The target is a Schlafen AlbA-2 domain-containing protein from Algoriphagus.

Target sequence: MYSEKIIQEFVNKLIKEKEGKCLDFKQKITSKSKIAKTISALANTEGGYLVIGISDQKKIIGIDPDEEAFMIESANEEYCTPKASIYMEEVKFLDKVESENPVLIEKTILLVKIEKSILEKIYCKQPNGELKAFHRVNDKTLAY

Starting nanobody (both chains numbered sequentially): EVQLVESGGGLVQAGGSLRLSCVASGIKSSILLTAWYRQPPGNERDWVATIFGDIKFYADSVKGRFTVSRDNAKNTLYLQMNSLEPEDTATYYCWDVSNSIWGQGTLVTVSS

Folding the sequences together gives this model.
Amino acid sequence: MYSEKIIQEFVNKLIKEKEGKCLDFKQKITSKSKIAKTISALANTEGGYLVIGISDQKKIIGIDPDEEAFMIESANEEYCTPKASIYMEEVKFLDKVESENPVLIEKTILLVKIEKSILEKIYCKQPNGELKAFHRVNDKTLAY
Amino acid sequence: EVQLVESGGGLVQAGGSLRLSCVASGIKSSILLTAWYRQPPGNERDWVATIFGDIKFYADSVKGRFTVSRDNAKNTLYLQMNSLEPEDTATYYCWDVSNSIWGQGTLVTVSS
């Protein structure tokens, strides 16, 4: 009871705080090259946070935390140079599934902190082998 | 194994201040999401504050009076409580959301 209420209340408050802050929600990571640009942009601007496992409708969908963490680490390792400083933490809760036999289903989201890079810009490898740095302008990721 | 130990509770006069600490041990990964809860005598636990990285959230009843912060080097979460009122009397708990671990609690008593 407490764990699912805590997570839902946390998500609800984060949604309200997203206005005017470097916070991004994603249902899952589907492209290493695309998320690498987001990592670069956040690190080069003010740093920021990603929350993985939240739908566009602000619902907790849940994800495989090992799979999503691997995607983020691989994107950073393979596409970012130098690598961004990233911290990740799983958050688990039990969701009650309405049915003939009520069942608690474990759902997990992934919290990601991307540190601001102070000493140098984080560049992303492009398909042609060139390196481009990205930054945030409002809620958009743009090349320098 | 993860353990959380709260401290800093005690008896304080209304209008006073108190700083609670929550020390985490046995944690290998970074702690990004932690919270303070309190349980008034004879009542359920109520949410007080949450910290996620640099982002802080407060219950309406404590907003402007309480401040949560963290010292990553010491693996310590703080709750600074100012302008304390008798209704702030409770056992205060820290909660590590990702590991689903509660501390043992520290009692705060605010006298009129």

All structures and binding changes here are computed predictions, not measurements.

## Mutant 1

Do the binder substitutions Leu33Met, Gly53Ala and Ser98Arg hurt or help predicted binding?

Prediction: They hurt badly. In the parent sequence, Leu33 rests against target Phe10 and Leu111, and Ser98 hydrogen-bonds to target Glu89. The mutant cannot be placed reliably, leaving the cause unclear. The parent stays.

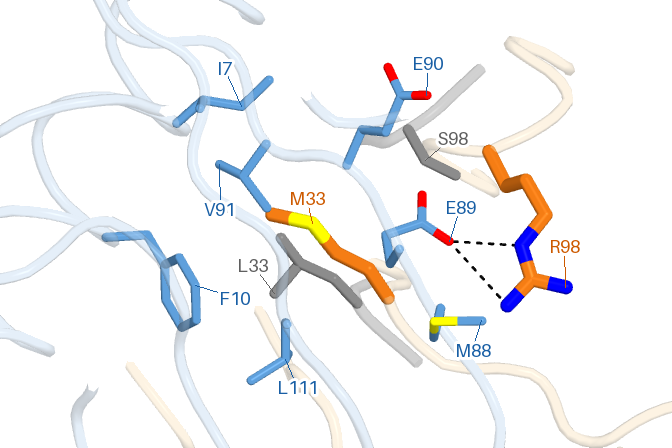
Leu33Met and Ser98Arg near target Phe10, Glu89 and Leu111, with old side chains gray, new ones orange and target residues blue. Here and below, any dashes link polar atoms that lie close in one sampled model; some don't hold up in repeat predictions, and the text doesn't count them.

## Mutant 2

Does Ile31Tyr push modelled affinity up or down?

Prediction: Neither, it seems. Both side chains only graze target Glu89, so the aromatic ring apparently adds little. The parent stays.

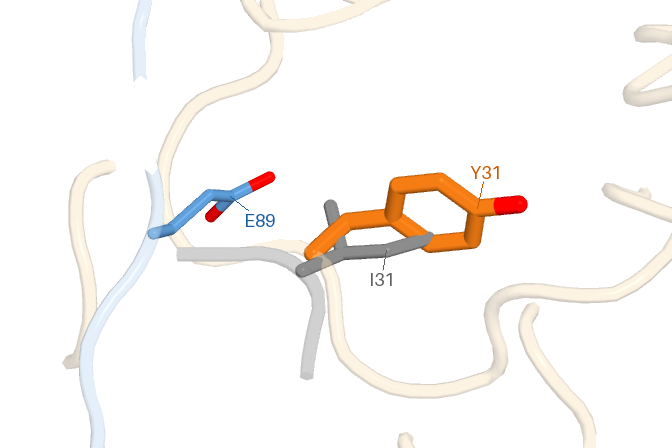
Ile31Tyr beside target Glu89.

## Mutant 3

What happens to predicted affinity with Phe52Asp and Asp54Lys?

Prediction: It falls, so neither is kept. Phe52, in CDR2, covers target Phe10, Leu14, Tyr49, Val51 and Leu111. In a shifted pose, Asp52 bonds to target Tyr49 and Lys113, while Lys54 trades hydrogen bonds with Tyr49 for contact with target Cys22. The new polar links probably cannot repay the lost hydrophobic packing.

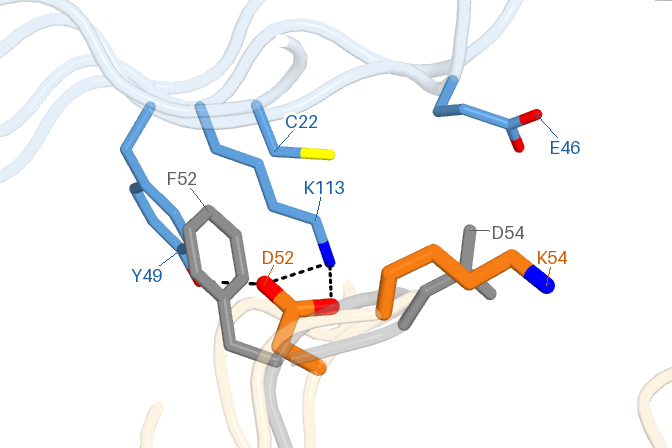
Phe52Asp and Asp54Lys, superimposed, with target Cys22, Tyr49 and Lys113.

## Mutant 4

Do Ile31Val, Phe52Leu and Asp54Gln reduce computed affinity?

Prediction: Yes, sharply, and they are dropped. No dependable pose emerges. Losing the ring at 52 or disturbing Asp54's bonds to target Tyr49 could each matter.

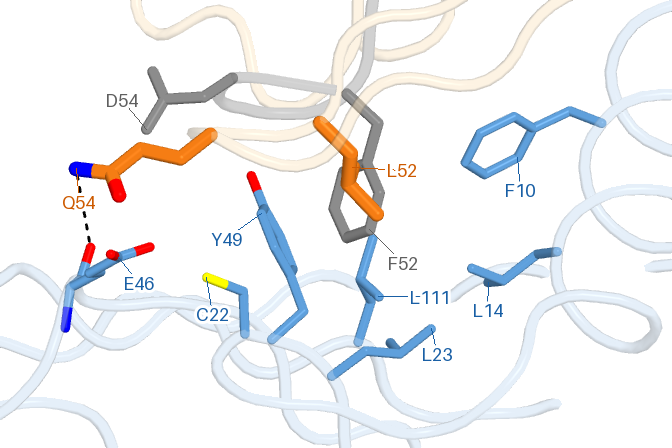
Phe52Leu and Asp54Gln near target Phe10, Tyr49 and Leu111.

## Mutant 5

Does Phe57Glu help or hurt predicted binding?

Prediction: Neither. Phe57 lies against target Phe10, Lys13, Leu14 and Glu17, whereas Glu57 meets target Ile6 in a different pose. The tie therefore says little about glutamate's fit at the original site. The parent stays.

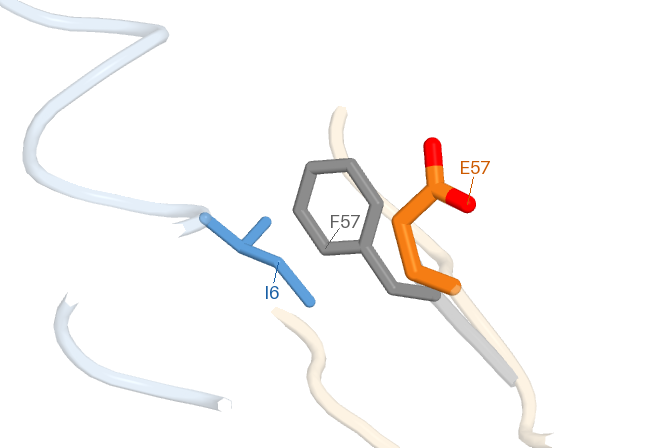
Phe57Glu, superimposed, with target Ile6.

## Mutant 6

Which way do Ile31Leu, Phe52Tyr and Phe57Tyr move modelled affinity?

Prediction: Far down, and all are discarded. Each tyrosine adds a hydroxyl to a well-packed ring, which may be hard to accommodate, but without a trustworthy pose this remains a guess.

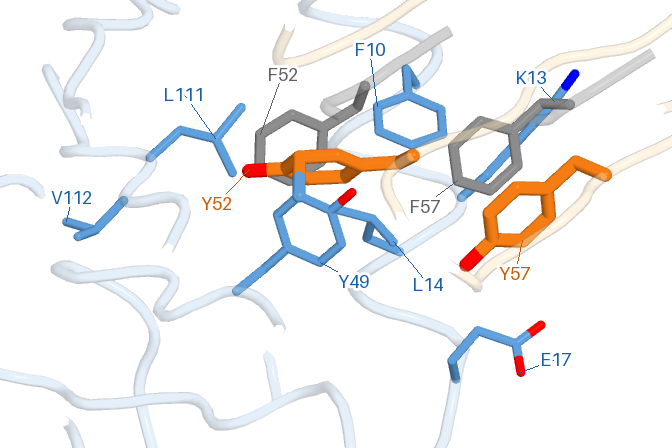
Phe52Tyr and Phe57Tyr near target Phe10, Leu14 and Tyr49.

## Mutant 7

What becomes of predicted affinity with Leu33Trp and Phe57Ile?

Prediction: It drops steeply, so the parent stays. Both original residues touch target Phe10; one is enlarged and the other loses its ring. The mutant's placement is too uncertain to show which matters.

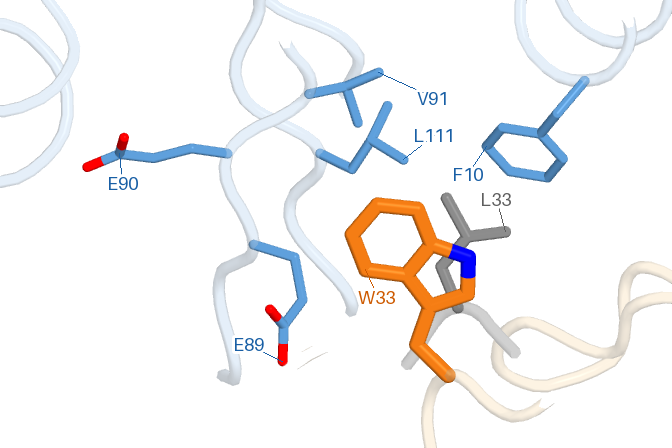
Leu33Trp near target Phe10, Val91 and Leu111.

## Mutant 8

Does Gly53Leu reduce computed affinity?

Prediction: Yes, it appears to, and glycine stays. Leucine presses against target Tyr49, which glycine only brushes, but binder Phe57 loses target Leu14 and Glu17. A side chain here may unsettle the CDR2 loop.

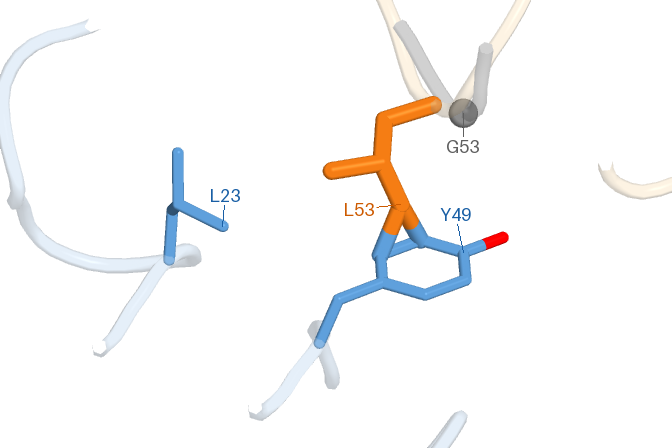
Gly53Leu, superimposed, with target Leu23 and Tyr49.

## Mutant 9

Does Val97Asn hurt or help predicted binding?

Prediction: It helps, and joins the parent sequence. In CDR3, Val97 leans on target Ile7, whereas Asn97 hydrogen-bonds to target Glu89 and the Glu90 backbone. An amide plausibly suits this acidic strand. Binder Ser98 loses its bond to Glu89, but binder Asp96 no longer sits unfavorably near that like charge.

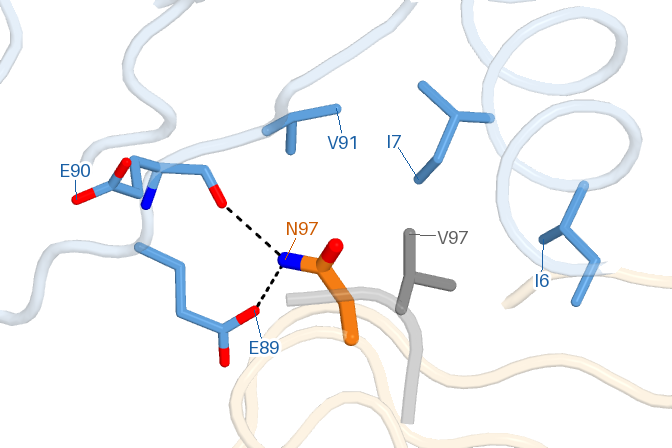
Val97Asn with target Ile7, Glu89 and Glu90.

## Mutant 10

Does Ser98Lys send modelled affinity up or down?

Prediction: Up, and it is carried forward. Both residues lie against target Glu89. A positive charge may suit that acid, although no salt bridge appears. In CDR1, binder Ser30 gains a hydrogen bond to Glu89 while Leu32 and Leu33 lose backbone bonds to it, so the contacts offer no simple explanation.

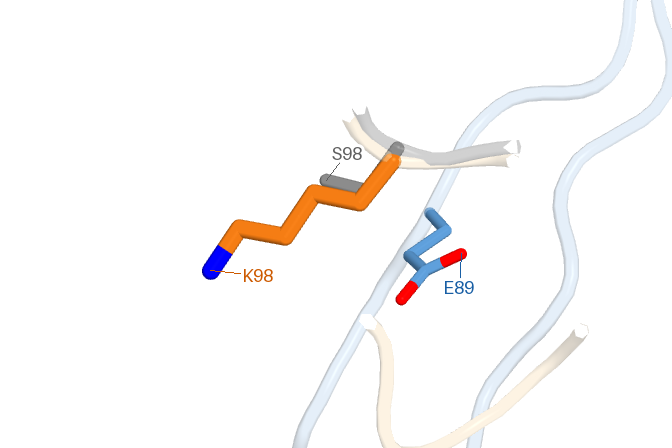
Ser98Lys beside target Glu89.

## Mutant 11

What happens to predicted affinity with Ser30Gly, Leu33Phe and Phe52Leu?

Prediction: It falls a long way, and the parent stays. Gly30 loses the bond to target Glu89, and Phe33 keeps target Phe10 while swapping Leu111 for Val91. Leu52 retains only Leu111 from the target's hydrophobic patch. Reduced coverage is a likely contributor, though the substitutions cannot be separated.

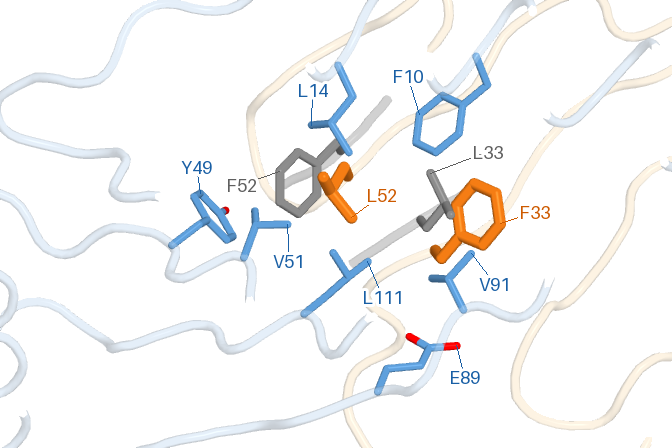
Phe52Leu and Leu33Phe with target Phe10, Val91 and Leu111.

## Mutant 12

Does Tyr58Gln reduce computed affinity?

Prediction: No, it seems steady. Tyr58 scarcely reaches target Lys13. Gln58 bonds to it through the backbone and binder Asp60 gains a salt bridge with it, but binder Trp95 loses target Ile7. These changes may cancel. The parent stays.

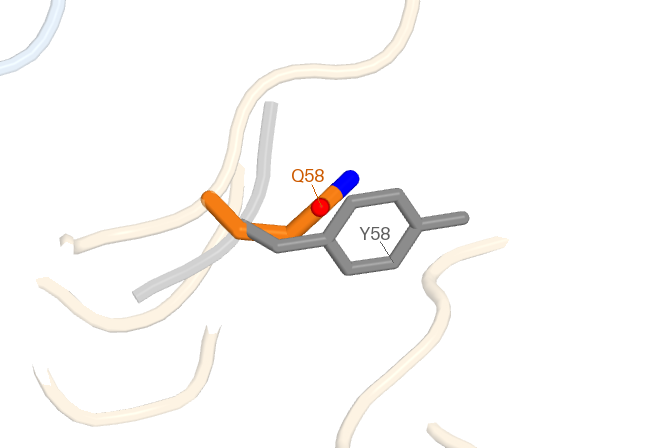
Tyr58Gln, with no target residue close enough to draw.

## Mutant 13

Does Ser30Asn help or hurt predicted binding?

Prediction: Neither. Position 30 exchanges a hydrogen bond to target Glu89 for a bond and packing with target Tyr87, apparently an even trade. Serine stays.

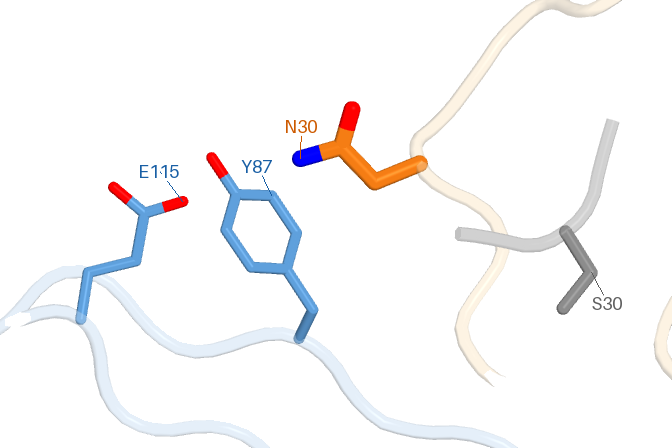
Ser30Asn, superimposed, with target Tyr87 and Glu115.

## Mutant 14

Does Phe57His push modelled affinity up or down?

Prediction: Down, so phenylalanine stays. Histidine keeps target Phe10 and Lys13 and hydrogen-bonds to Glu17, but loses Leu14. In this pose, the greasier ring seems to suit the target's helix better.

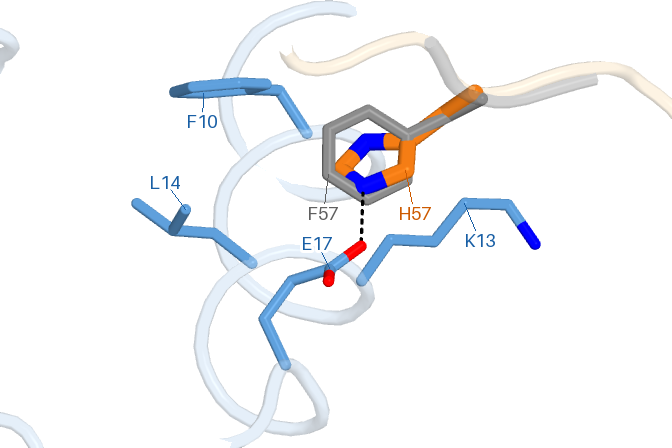
Phe57His with target Phe10, Lys13, Leu14 and Glu17.

## Mutant 15

What does Gly53Arg do to predicted affinity?

Prediction: It falls sharply, and glycine stays. No credible pose is found. As with leucine, the loop beside target Tyr49 may need glycine's small size or backbone freedom.

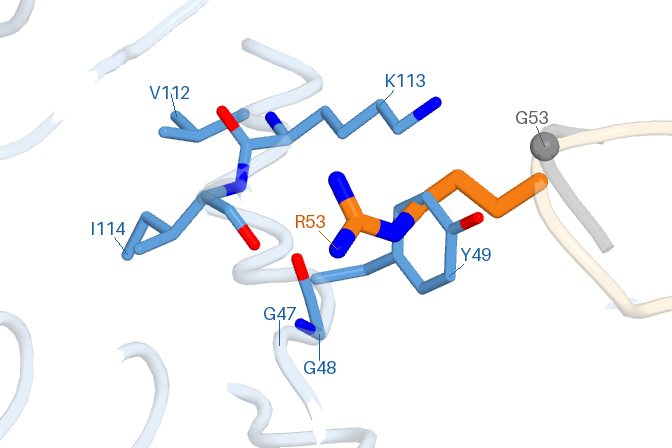
Gly53Arg, overlaid on the parent's pose, near target Tyr49 and Lys113.

## Mutant 16

Do Ser29Leu and Ile55Leu reduce computed affinity?

Prediction: No, it seems to increase, and both are kept. Position 29 has no lasting target contact before or after, and 55 only skims the target, so direct contacts do not explain the gain. Elsewhere, binder framework residues Arg45 and Trp47 gain packing on target Ile6, and Trp47 on Phe10, while some contacts with target Tyr2 and Ile6 disappear.

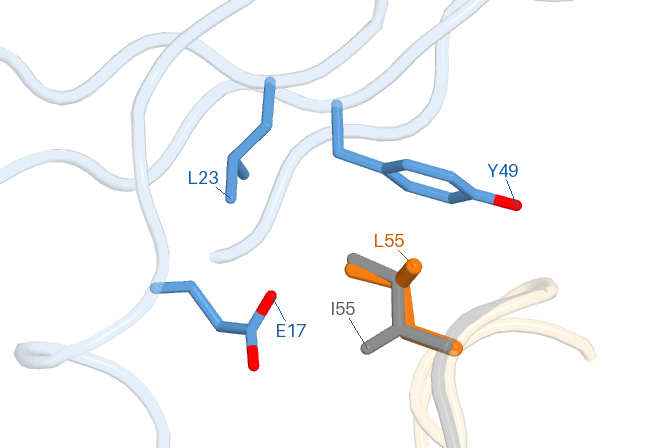
Ile55Leu near target Glu17, Leu23 and Tyr49.

## Mutant 17

Do Leu33Thr, Phe52Leu and Phe57Leu hurt or help predicted binding?

Prediction: They hurt greatly and are dropped. The mutant has no reliable placement. All three side chains around target Phe10 shrink, plausibly leaving that hydrophobic surface poorly covered.

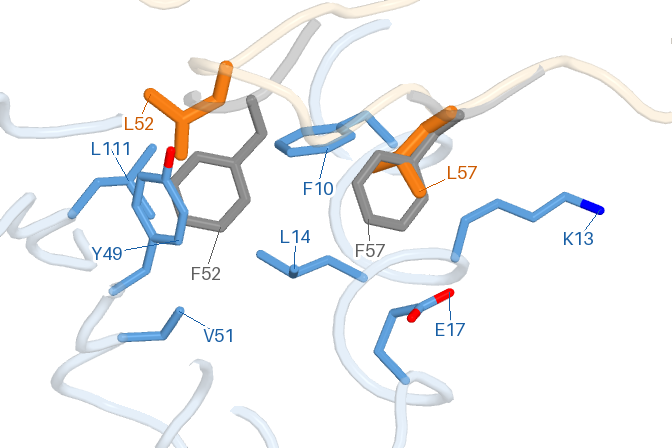
Phe52Leu and Phe57Leu, overlaid on the parent's pose, near target Phe10, Leu14 and Leu111.

## Mutant 18

Which way do Leu32Arg, Asp54Met and Lys98His move modelled affinity?

Prediction: Up, and all three are kept. Arg32 exchanges leucine's broad packing across the target's strands for a salt bridge with target Glu89. Met54 keeps the backbone bond to target Tyr49 but loses the side-chain one, and His98 preserves lysine's contacts with Glu89. Binder Phe52 leaves target Phe10 and gains Glu89. The salt bridge is an appealing explanation, but no mutant isolates it.

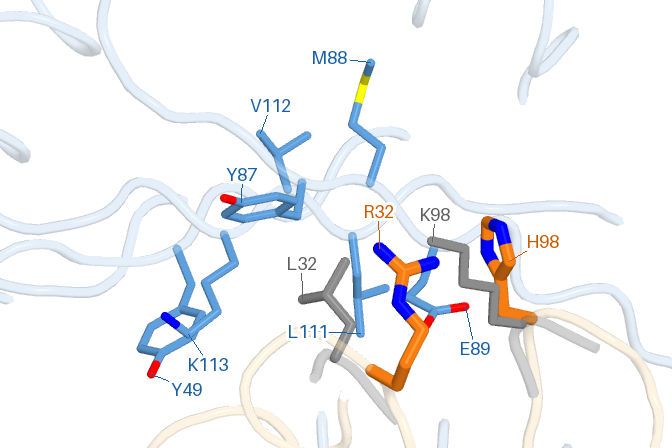
Leu32Arg and Lys98His with target Tyr87, Glu89 and Leu111.

## What this target wants

Best design: EVQLVESGGGLVQAGGSLRLSCVASGIKLSIRLTAWYRQPPGNERDWVATIFGMLKFYADSVKGRFTVSRDNAKNTLYLQMNSLEPEDTATYYCWDNHNSIWGQGTLVTVSS

It differs from the start by Ser29Leu, Leu32Arg, Asp54Met, Ile55Leu, Val97Asn and Ser98His, and is predicted to bind far better, with a confidently modelled interface.

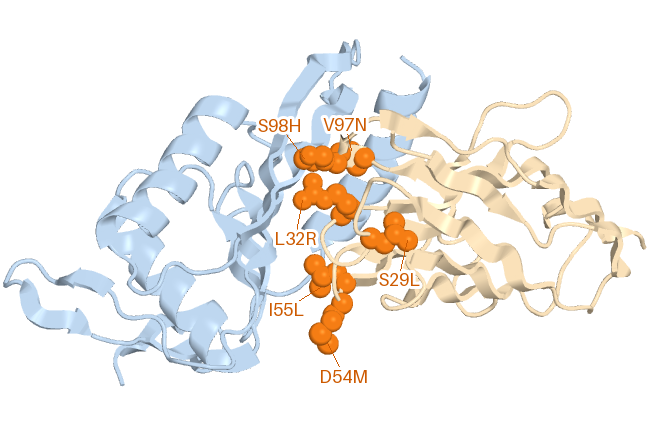
The final complex, with the target pale blue, the binder pale orange and substituted side chains as orange spheres.

The predictions favor hydrogen-bond donors and positive charge around target Glu89, supplied by binder Asn97, His98, Arg32 and the Leu33 backbone. Asn97 has direct support from a single substitution. Binder Asp96 again sits near Glu89, a possible repulsion left untested.

They also favor hydrophobic cover elsewhere. Binder Leu33 and Phe57 meet target Phe10, Phe52 covers target Tyr49 and Leu111, and framework Tyr37, Arg45 and Trp47 line the target's helix around Ile6. Binder Glu44 and Asp60 add salt bridges to target Lys5 and Lys13.

The predictions argue against adding a side chain at binder position 53 or placing histidine at 57. Every mutant replacing Leu33 or Phe52 also fares worse, though always alongside other substitutions. Binder positions 30, 31 and 58 appear more forgiving, but offer no predicted gain from the single substitutions tried.